Scientist: The target is a MerR family transcriptional regulator from Actinomycetes, possibly one domain of it.
Target sequence: MTTVYALAVPARLSLDRFARQANLHPVMVRRYVALGLLDCSRDAAGELWFSPAAVRRVARVQRLHTDLSLNYTAIGLVMDLLDRVDELESALRRSQARGHEPADPEVPGSAA
Starting binder sequence: MPSEEDEDELERIGRRQNEAALEAYRTYDEAVKNGSLSPEEALEVIRESLSKIFKNPSVLRRFLRS

Predicted complex (target, then binder):
């Protein structure tokens, strides 16, 4: 009874399914990949596969483009900074967990 | 009705935002390359850089949380 996760959330999405979930035309999905805004993997047949988590990345790209009038080069730089924040916050949580003194910084409200 | 003046203003805003994003990234990249920043120091640099781009803290918070 432990295989439920394979039925509930696919590990990777095809181009067409990803494009529908991200509400982005498949041509633009390919362009985001070419611009380095979106990572994917390619199988032996040449098909592209996307992480479900990347749907959120597409939404961020679209909002940065629309809300801040950034071109795609600048969006890539901002996305790198946002990724770095996530990496650093995760590293801090792991370091504090190893010390067995998970401090107040882990409180969700303090992340602001 | 967007006039030519409105379109020029939108382009000017976009150029300023693009320049701010580039400057913010370069500042962060140089700080990381030139020094061994602790994770806390790196976060502080990144947050300061992002604040120059987003200007509104509540908007930035949305991007960091989602």
């Amino acid at each position: 009874m432990t295989t439920v996760y394979a039925l509930a959330v696919p590990a990777r999405l095809s181009l067409d399914r990803f494009a529908r979930q991200a509400n982005l035309h498949p041509v633009m999905v390919r362009r985001y990949v070419a611009l380095g805004l979106l990572d994917c993997s390619r199988d032996a047949a040449g098909e592209l596969w996307f992480s479900p988590a990347a749907v959120r990345r597409v939404a961020r790209v679209q909002r940065l483009h629309t809300d801040l009038s950034l071109n795609y080069t600048a969006i890539g730089l901002v996305m790198d900074l946002l990724d770095r924040v996530d990496e650093l916050e995760s590293a801090l949580r792991r370091s504090q967990a190893r010390g067995h003194e998970p401090a107040d910084p882990e409180v969700p409200g303090s992340a602001a | 009705m967007p006039s030519e003046e409105d379109e020029d203003e939108l382009e000017r805003i976009g150029r300023r935002q693009n320049e701010a994003a580039l400057e913010a990234y370069r500042t962060y990249d140089e700080a990381v390359k030139n020094g061994s920043l602790s994770p806390e120091e790196a976060l502080e640099v990144i947050r300061e850089s992002l604040s120059k781009i987003f200007k509104n803290p509540s908007v930035l918070r949305r991007f960091l949380r989602s």
Every structure and every outcome discussed here is a model's prediction, not a laboratory measurement.
The first trial puts serine in place of Gly14, on the binder's first helix, and methionine in place of Phe63, on its third. What happens?

Colleague: Gly14 only grazes the target's Ser69. Phe63 lies against target residues Arg60, Arg63, Leu64 and Leu82, and its backbone hydrogen-bonds to Arg60. Together the changes are expected to enhance affinity, so both are carried forward. Ser14 now hydrogen-bonds to the backbone of target Ser69, which glycine, having no side chain, could not do; that may help. Met63 keeps the backbone bond and all its neighbors except Leu82.

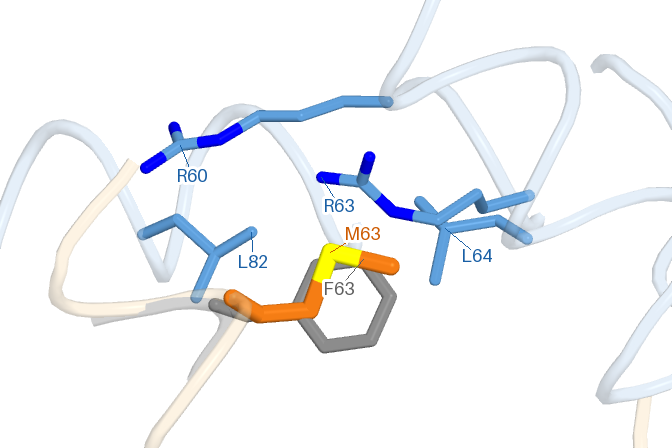
Methionine in place of Phe63 (old side chain gray, new one orange), with target Arg60, Arg63, Leu64 and Leu82 in blue. Throughout, dashed lines are the polar contacts of just the one model drawn; only those that persist from model to model count as bonds in the text.

Scientist: Next, leucine in place of Ser14, tyrosine in place of Ile46 on helix 2, and phenylalanine in place of Leu64 in the loop after helix 3?

Colleague: In the running best, Ser14 holds the backbone of target Ser69, Ile46 touches Leu81, Arg84 and Val85, and Leu64 touches Leu82 and Val85. This trio is strongly disfavored by the calculation, and the running best stays. The model no longer settles on a binding arrangement, so there are no new contacts to read. Three larger side chains at once may simply not fit, but the trial cannot say which one matters most.

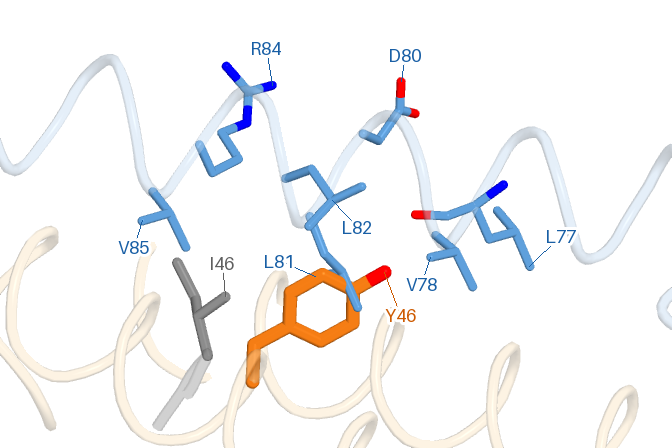
Tyrosine in place of Ile46, laid onto the earlier design's pose, near target Leu77, Val78, Asp80, Leu81, Leu82, Arg84 and Val85.

Scientist: What about asparagine in place of Gln17, histidine in place of Tyr25, and leucine in place of Ile53?

Colleague: Gln17, on helix 1, makes only slight contact with target Leu68 and Leu70. Tyr25, on the same helix, covers Leu77, Asp80 and Leu81, while Ile53, near the end of helix 2, just reaches Leu68 and Val78. The set is predicted to be helpful and becomes the running best. Asn17 hydrogen-bonds to the backbone of target Leu68, a plausible source of the gain. His25 keeps Leu77 and Leu81, and Leu53 rests on Leu68 and Leu70. Two contacts elsewhere disappear: Leu50 with Leu82, and Phe54 with Val78.

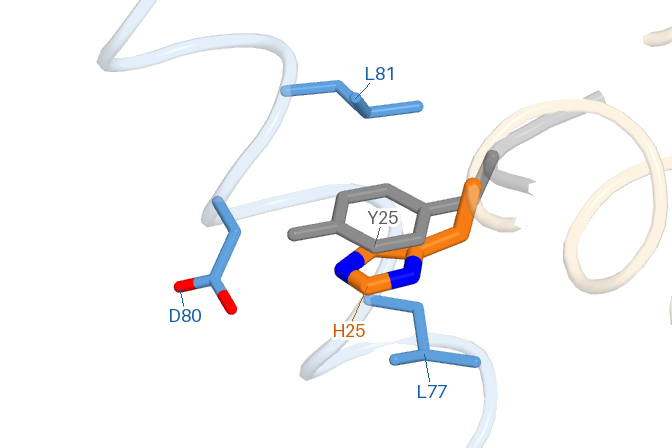
Histidine in place of Tyr25, near target Leu77, Asp80 and Leu81.

Scientist: Now proline in place of Leu22, alanine in place of Glu40, and tyrosine in place of Met63?

Colleague: Leu22, in the middle of helix 1, touches target Leu77. Glu40, on helix 2, is loosely placed by Leu92, and Met63 sits against Arg63, Leu64 and Leu82. This combination is expected to reduce affinity, so none of it is kept. Yet Tyr63 gains hydrogen bonds to target Asp67 and to the backbone of Arg63 and Leu64, while Pro22 and Ala40 keep their old neighbors. Proline tends to disrupt helices, so Pro22 is a reasonable suspect, though not a proven one.

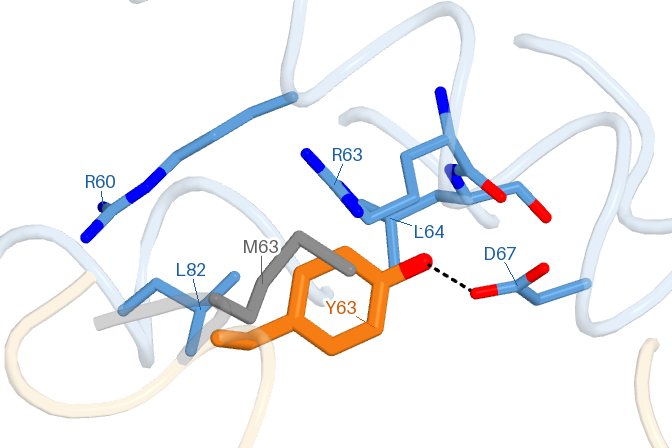
Tyrosine in place of Met63, near target Arg60, Arg63, Leu64, Asp67 and Leu82.

Scientist: And isoleucine in place of both Asn17 and Ala21, with tryptophan in place of Phe54?

Colleague: Asn17 bonds to the backbone of target Leu68, Ala21 sits against Ala74, and Phe54, in the loop after helix 2, touches Leu64 and Leu68. The trial is predicted to be severely harmful, and the running best is unchanged. Again the model finds no dependable pose. Isoleucine's side chain cannot replace asparagine's hydrogen bond, which may be part of the problem, but the three changes are not separated.

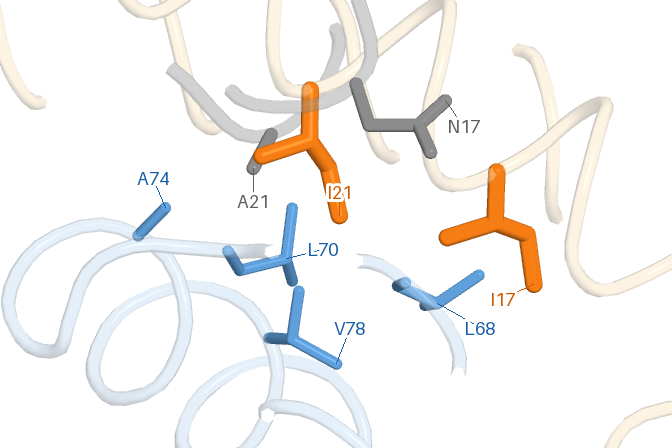
Isoleucine in place of Asn17 and of Ala21, near target Leu68, Leu70, Ala74 and Val78.

Scientist: Suppose tyrosine in place of Met63 returns, this time with aspartate in place of Ser66?

Colleague: Met63 has the same contacts as before, and Ser66, in the final loop, only brushes target Arg60. This pair is favored by the calculation, and both changes join the running best. Tyr63 hydrogen-bonds to target Asp67 and still touches Arg63 and Leu64, which probably contributes. Asp66 lies near target Asp86, a like charge that looks unhelpful by itself. Elsewhere, the binder's Arg61 forms a salt bridge with target Glu89.

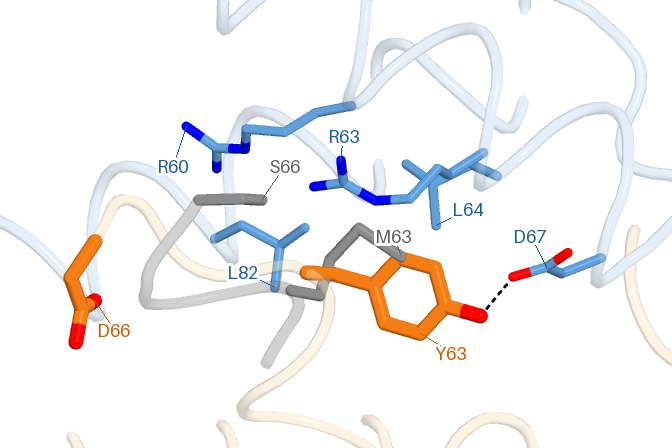
Tyrosine in place of Met63 and aspartate in place of Ser66, near target Arg60, Arg63, Leu64, Asp67 and Leu82.

Scientist: On helix 2, what do alanine in place of Glu40 and glutamine in place of Ala42 do?

Colleague: Glu40 touches target Leu92, and Ala42 touches Leu88. The pair is predicted to be harmful and is dropped. Ala40 keeps Leu92, and Gln42 keeps Leu88 while adding a hydrogen bond to target Arg84. The local picture therefore looks no poorer, but the Arg61 salt bridge with Glu89 is lost, which may outweigh the gain.

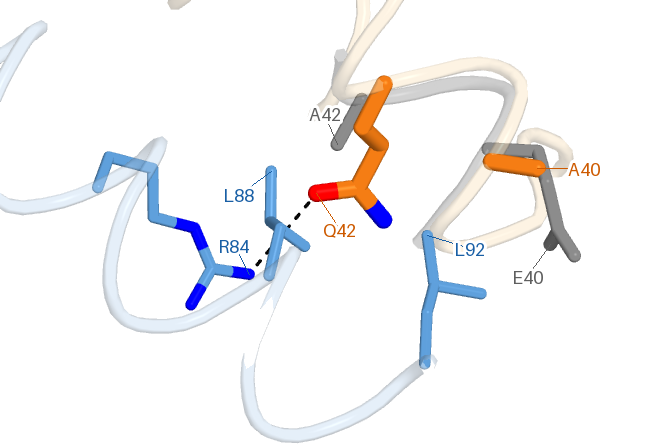
Glutamine in place of Ala42 and alanine in place of Glu40, near target Arg84, Leu88 and Leu92.

Scientist: Then arginine in place of Lys33, lysine in place of Asn34, and leucine in place of Val59?

Colleague: None of the three old residues, two at the end of helix 1 and one on helix 3, has a lasting contact with the target. Even so, the set is expected to enhance affinity, and all three are carried forward. The new residues don't meet the target either. Leu60 gains target Leu82, while Leu53 and Phe54 lose some contacts, so the interface doesn't explain the result.

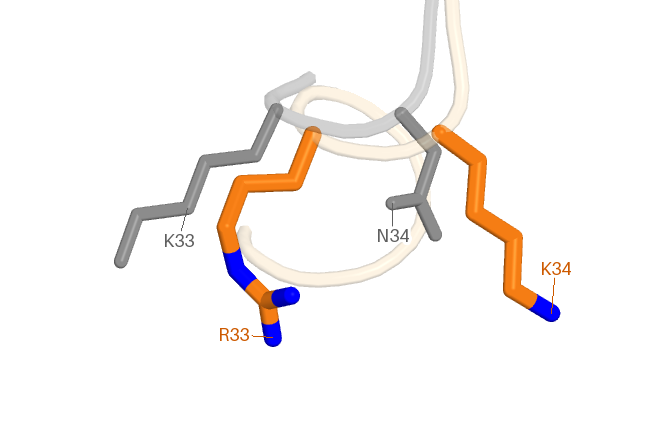
Arginine in place of Lys33 and lysine in place of Asn34, with no target residue close enough to be drawn.

Scientist: How about glutamate in place of both Leu10 and Arg62?

Colleague: Leu10, on helix 1, does not touch the target. Arg62, on helix 3, forms a salt bridge with target Asp67, and its backbone bonds to Arg63. The calculation disfavors this pair by a wide margin, and the running best stands. Glu62 pairs with target Arg63 instead, but its negative charge can no longer attract Asp67, a likely cost. Glu10 still has no target contact, and its share of the loss is unknown.

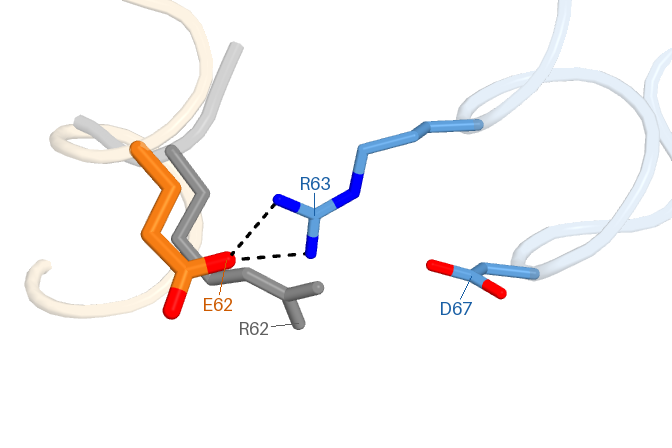
Glutamate in place of Arg62, near target Arg63 and Asp67.

Scientist: What if proline in place of Leu22 is tried again, now with glutamate in place of Pro39?

Colleague: Leu22 touches target Leu77, and Pro39, at the start of helix 2, touches Leu92. Both changes are rejected, as the pair is expected to reduce affinity. Pro22 still reaches Leu77, and Glu39 reaches Leu88 as well as Leu92, so the contacts don't show the harm. Proline's poor fit within a helix remains a fair guess.

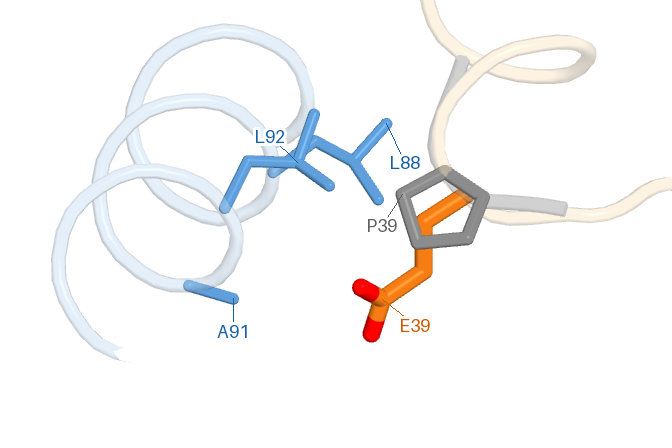
Glutamate in place of Pro39, near target Leu88, Ala91 and Leu92.

Scientist: And glutamate in place of Pro39 alongside alanine in place of Ser49 and glutamate in place of Arg62?

Colleague: Pro39 and Arg62 start with the contacts already described, and Ser49, on helix 2, has none. The trial is predicted to be harmful, so nothing carries over. Glu39 again touches Leu88 and Leu92, and Ala49 touches nothing. Glu62 is left with only a faint contact to target Arg63; losing the attraction to Asp67 probably hurts here too.

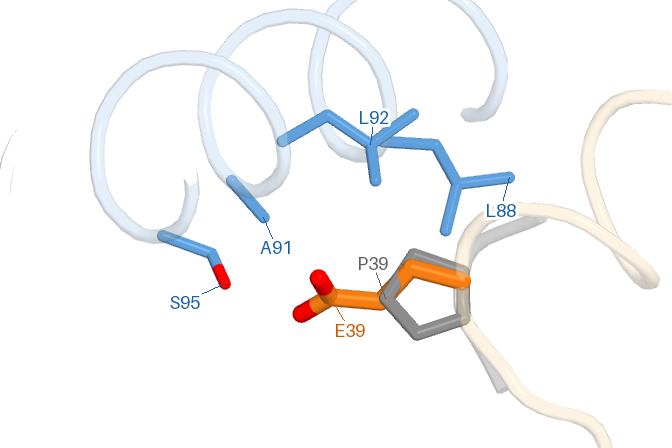
Glutamate in place of Pro39, near target Leu88, Ala91, Leu92 and Ser95.

Scientist: Consider phenylalanine in place of Leu43, isoleucine in place of Leu53, and threonine in place of Arg65.

Colleague: Leu43, on helix 2, sits against target Val85, Leu88 and Glu89. Leu53 lightly meets Leu68, Leu70 and Val78, and the backbone of Arg65, in the last loop, bonds to Asp86. This set is predicted to be very harmful, and the running best remains. Phe43 touches the same three residues and Ile53 keeps Leu68, but Thr65 has no lasting contact. Losing a positive charge near Asp86 may matter, though the trial doesn't isolate it.

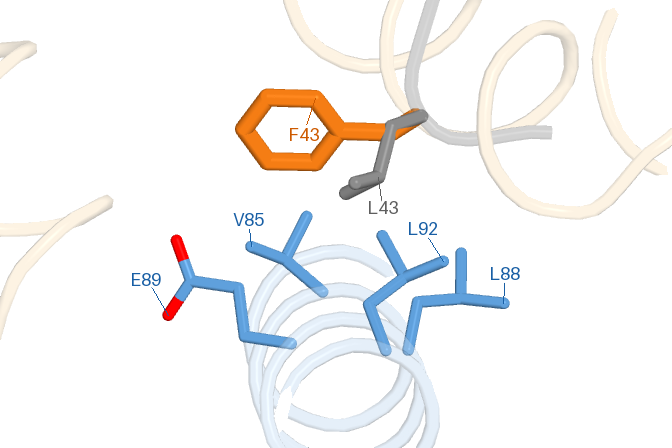
Phenylalanine in place of Leu43, near target Val85, Leu88, Glu89 and Leu92.

Scientist: Does glutamine in place of Ala42 fare any differently with alanine in place of Ser49?

Colleague: Ala42 touches target Leu88, and Ser49 touches nothing on the target. The pair is disfavored by the calculation and set aside. Gln42 now has only weak contact with Arg84 and Leu88, and Ala49 has none. The Arg61 salt bridge with Glu89 vanishes again, a possible reason.

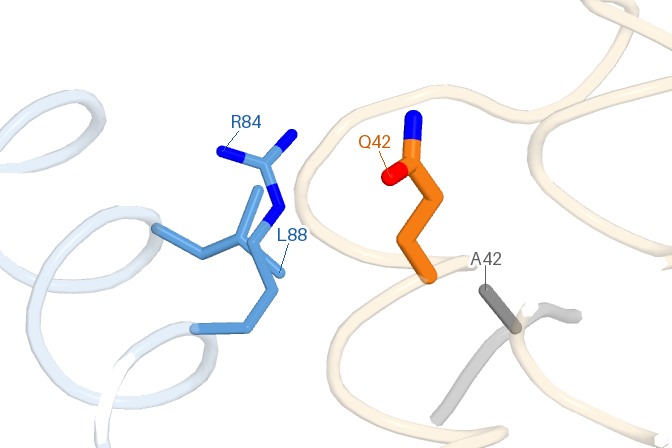
Glutamine in place of Ala42, near target Arg84 and Leu88.

Scientist: Next come alanine in place of Ser14, isoleucine in place of Pro39, and alanine in place of Leu64.

Colleague: Ser14 bonds to the backbone of target Ser69, Pro39 touches Leu92, and Leu64 touches Leu82 and Val85. Affinity is expected to fall, and the running best is kept. Ala14 merely grazes Ser69. Ile39 spreads over Leu88, Ala91 and Leu92, but Ala64 loses both hydrophobic neighbors, though its backbone bonds to Arg60. Cutting back Leu64 is a plausible cost.

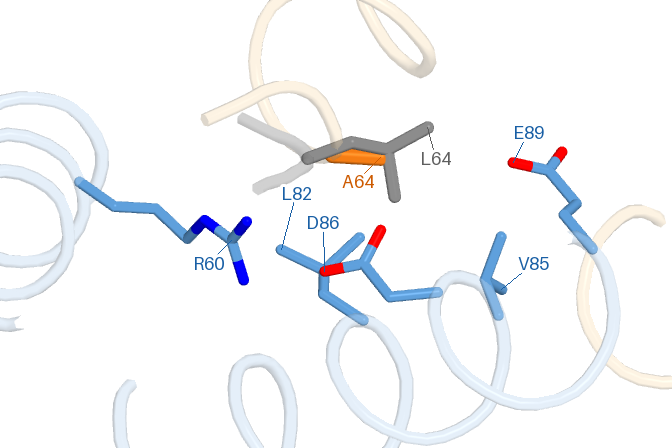
Alanine in place of Leu64, near target Arg60, Leu82, Val85, Asp86 and Glu89.

Scientist: And alanine in place of Glu40, alanine in place of Ile46, and valine in place of Leu53?

Colleague: Glu40 touches target Leu92, Ile46 touches Arg84 and Val85, and Leu53 has light contact with Leu68, Leu70 and Val78. The calculation finds this trio harmful, and it goes no further. Ala40 keeps Leu92, Ala46 hardly reaches Val85, and Val53 loses Leu70. The smaller hydrophobic surface at position 46 may explain part of it.

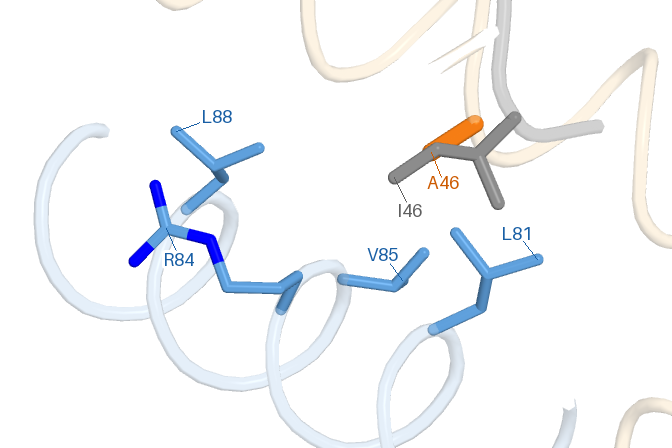
Alanine in place of Ile46, near target Leu81, Arg84, Val85 and Leu88.

Scientist: What about glutamate in place of Ser14, phenylalanine in place of Leu43, and glutamine in place of Phe54?

Colleague: Ser14 and Leu43 have the contacts given earlier, and Phe54 sits on target Leu68. Together these changes are predicted to be severely harmful, leaving the running best as it was. The binder shifts on the target. Glu14 touches Ser69 without the hydrogen bond, Phe43 keeps its three neighbors, and Gln54 has only weak contact with Asp67 and Leu68. Polar glutamine is probably a poorer partner for Leu68 than phenylalanine is.

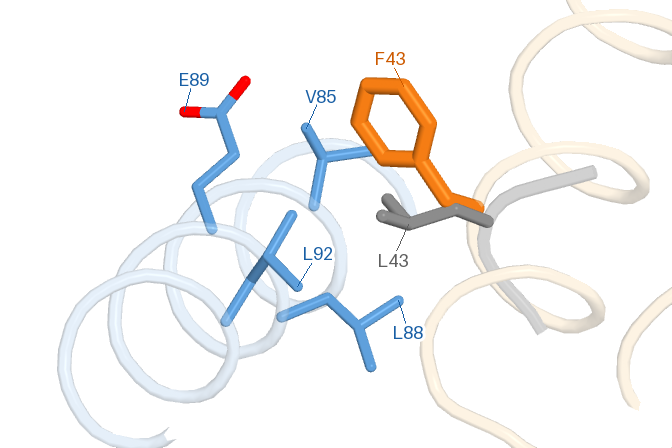
Phenylalanine in place of Leu43, near target Val85, Leu88, Glu89 and Leu92.

Scientist: Now leucine in place of Tyr28, alanine in place of Tyr63, and isoleucine in place of Leu64?

Colleague: Tyr28, on helix 1, touches target Leu81 and Arg84 and hydrogen-bonds to Arg84. Tyr63 hydrogen-bonds to Asp67, and Leu64 touches Leu82 and Val85. A large loss of affinity is expected, and the changes are discarded. Leu28 keeps only Leu81, Ala63 keeps no side-chain contact, and Ile64 trades Val85 for Arg60. Losing two tyrosine hydrogen bonds is a likely factor.

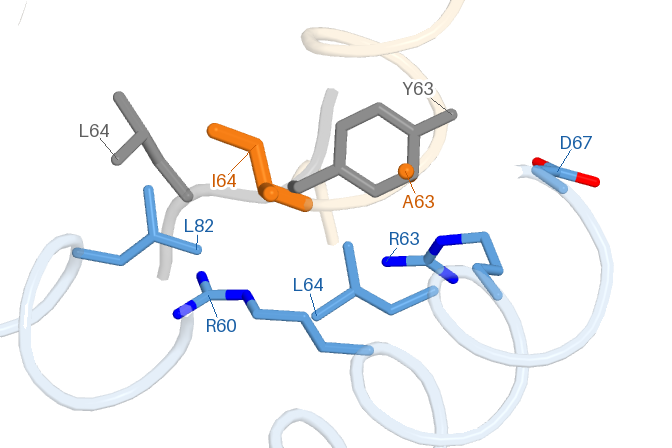
Alanine in place of Tyr63 and isoleucine in place of Leu64, the old binder laid onto the new pose, near target Arg60, Arg63, Leu64, Asp67 and Leu82.

Scientist: Which design stands at the end?

Colleague: The one set by the trial with Arg33, Lys34 and Leu59. Compared with the start, it is expected to enhance affinity by a large margin.
Final design: MPSEEDEDELERISRRNNEAALEAHRTYDEAVRKGSLSPEEALEVIRESLSKLFKNPSLLRRYLRD

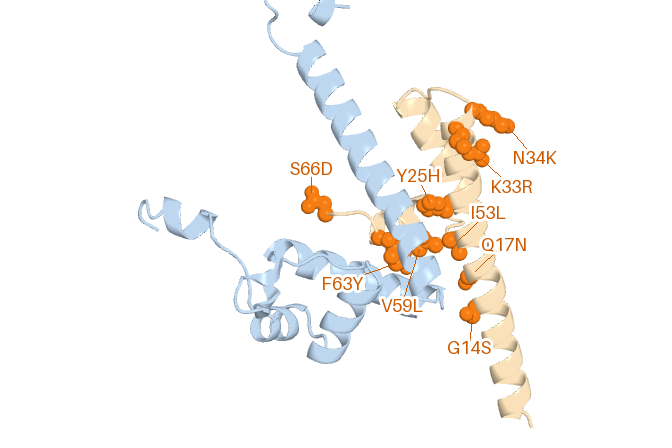
The whole final complex, target pale blue and binder pale orange, with side chains that differ from the start shown as orange spheres.

Scientist: So what does this target want from a binder?

Colleague: The predictions favor a hydrophobic center with polar and charged contacts around it. On helix 1, small polar residues suit positions 14 and 17, where Ser14 and Asn17 hydrogen-bond to the target's backbone. Ala21 stays small beside Ala74, Leu22 meets Leu77, and His25 and Tyr28 combine ring contacts with hydrogen bonds to Asp80 and Arg84. On helix 2, Leu43, Ile46 and Leu50 cover the ridge around Leu81, Val85 and Leu88, with Pro39 and Glu40 beside Leu92. Toward the end of the chain, Leu60 and Leu64 supply hydrophobic contact, Tyr63 and Arg62 engage Asp67, and Arg61 pairs with Glu89.

Scientist: And what should be avoided?

Colleague: The predictions speak against proline at 22, glutamate at 62, phenylalanine at 43, and either trimming or enlarging Ile46. Every replacement tried for Ser14 or Leu64 also sits in a losing trial. But all of these changes came in groups, so each is a suspect rather than a proven cause. Contact counts mislead as well: Glu39 and Ile39 touch more of the target than Pro39, yet their trials lose, while the changes at 33, 34 and 59 touch nothing and their trial is favored.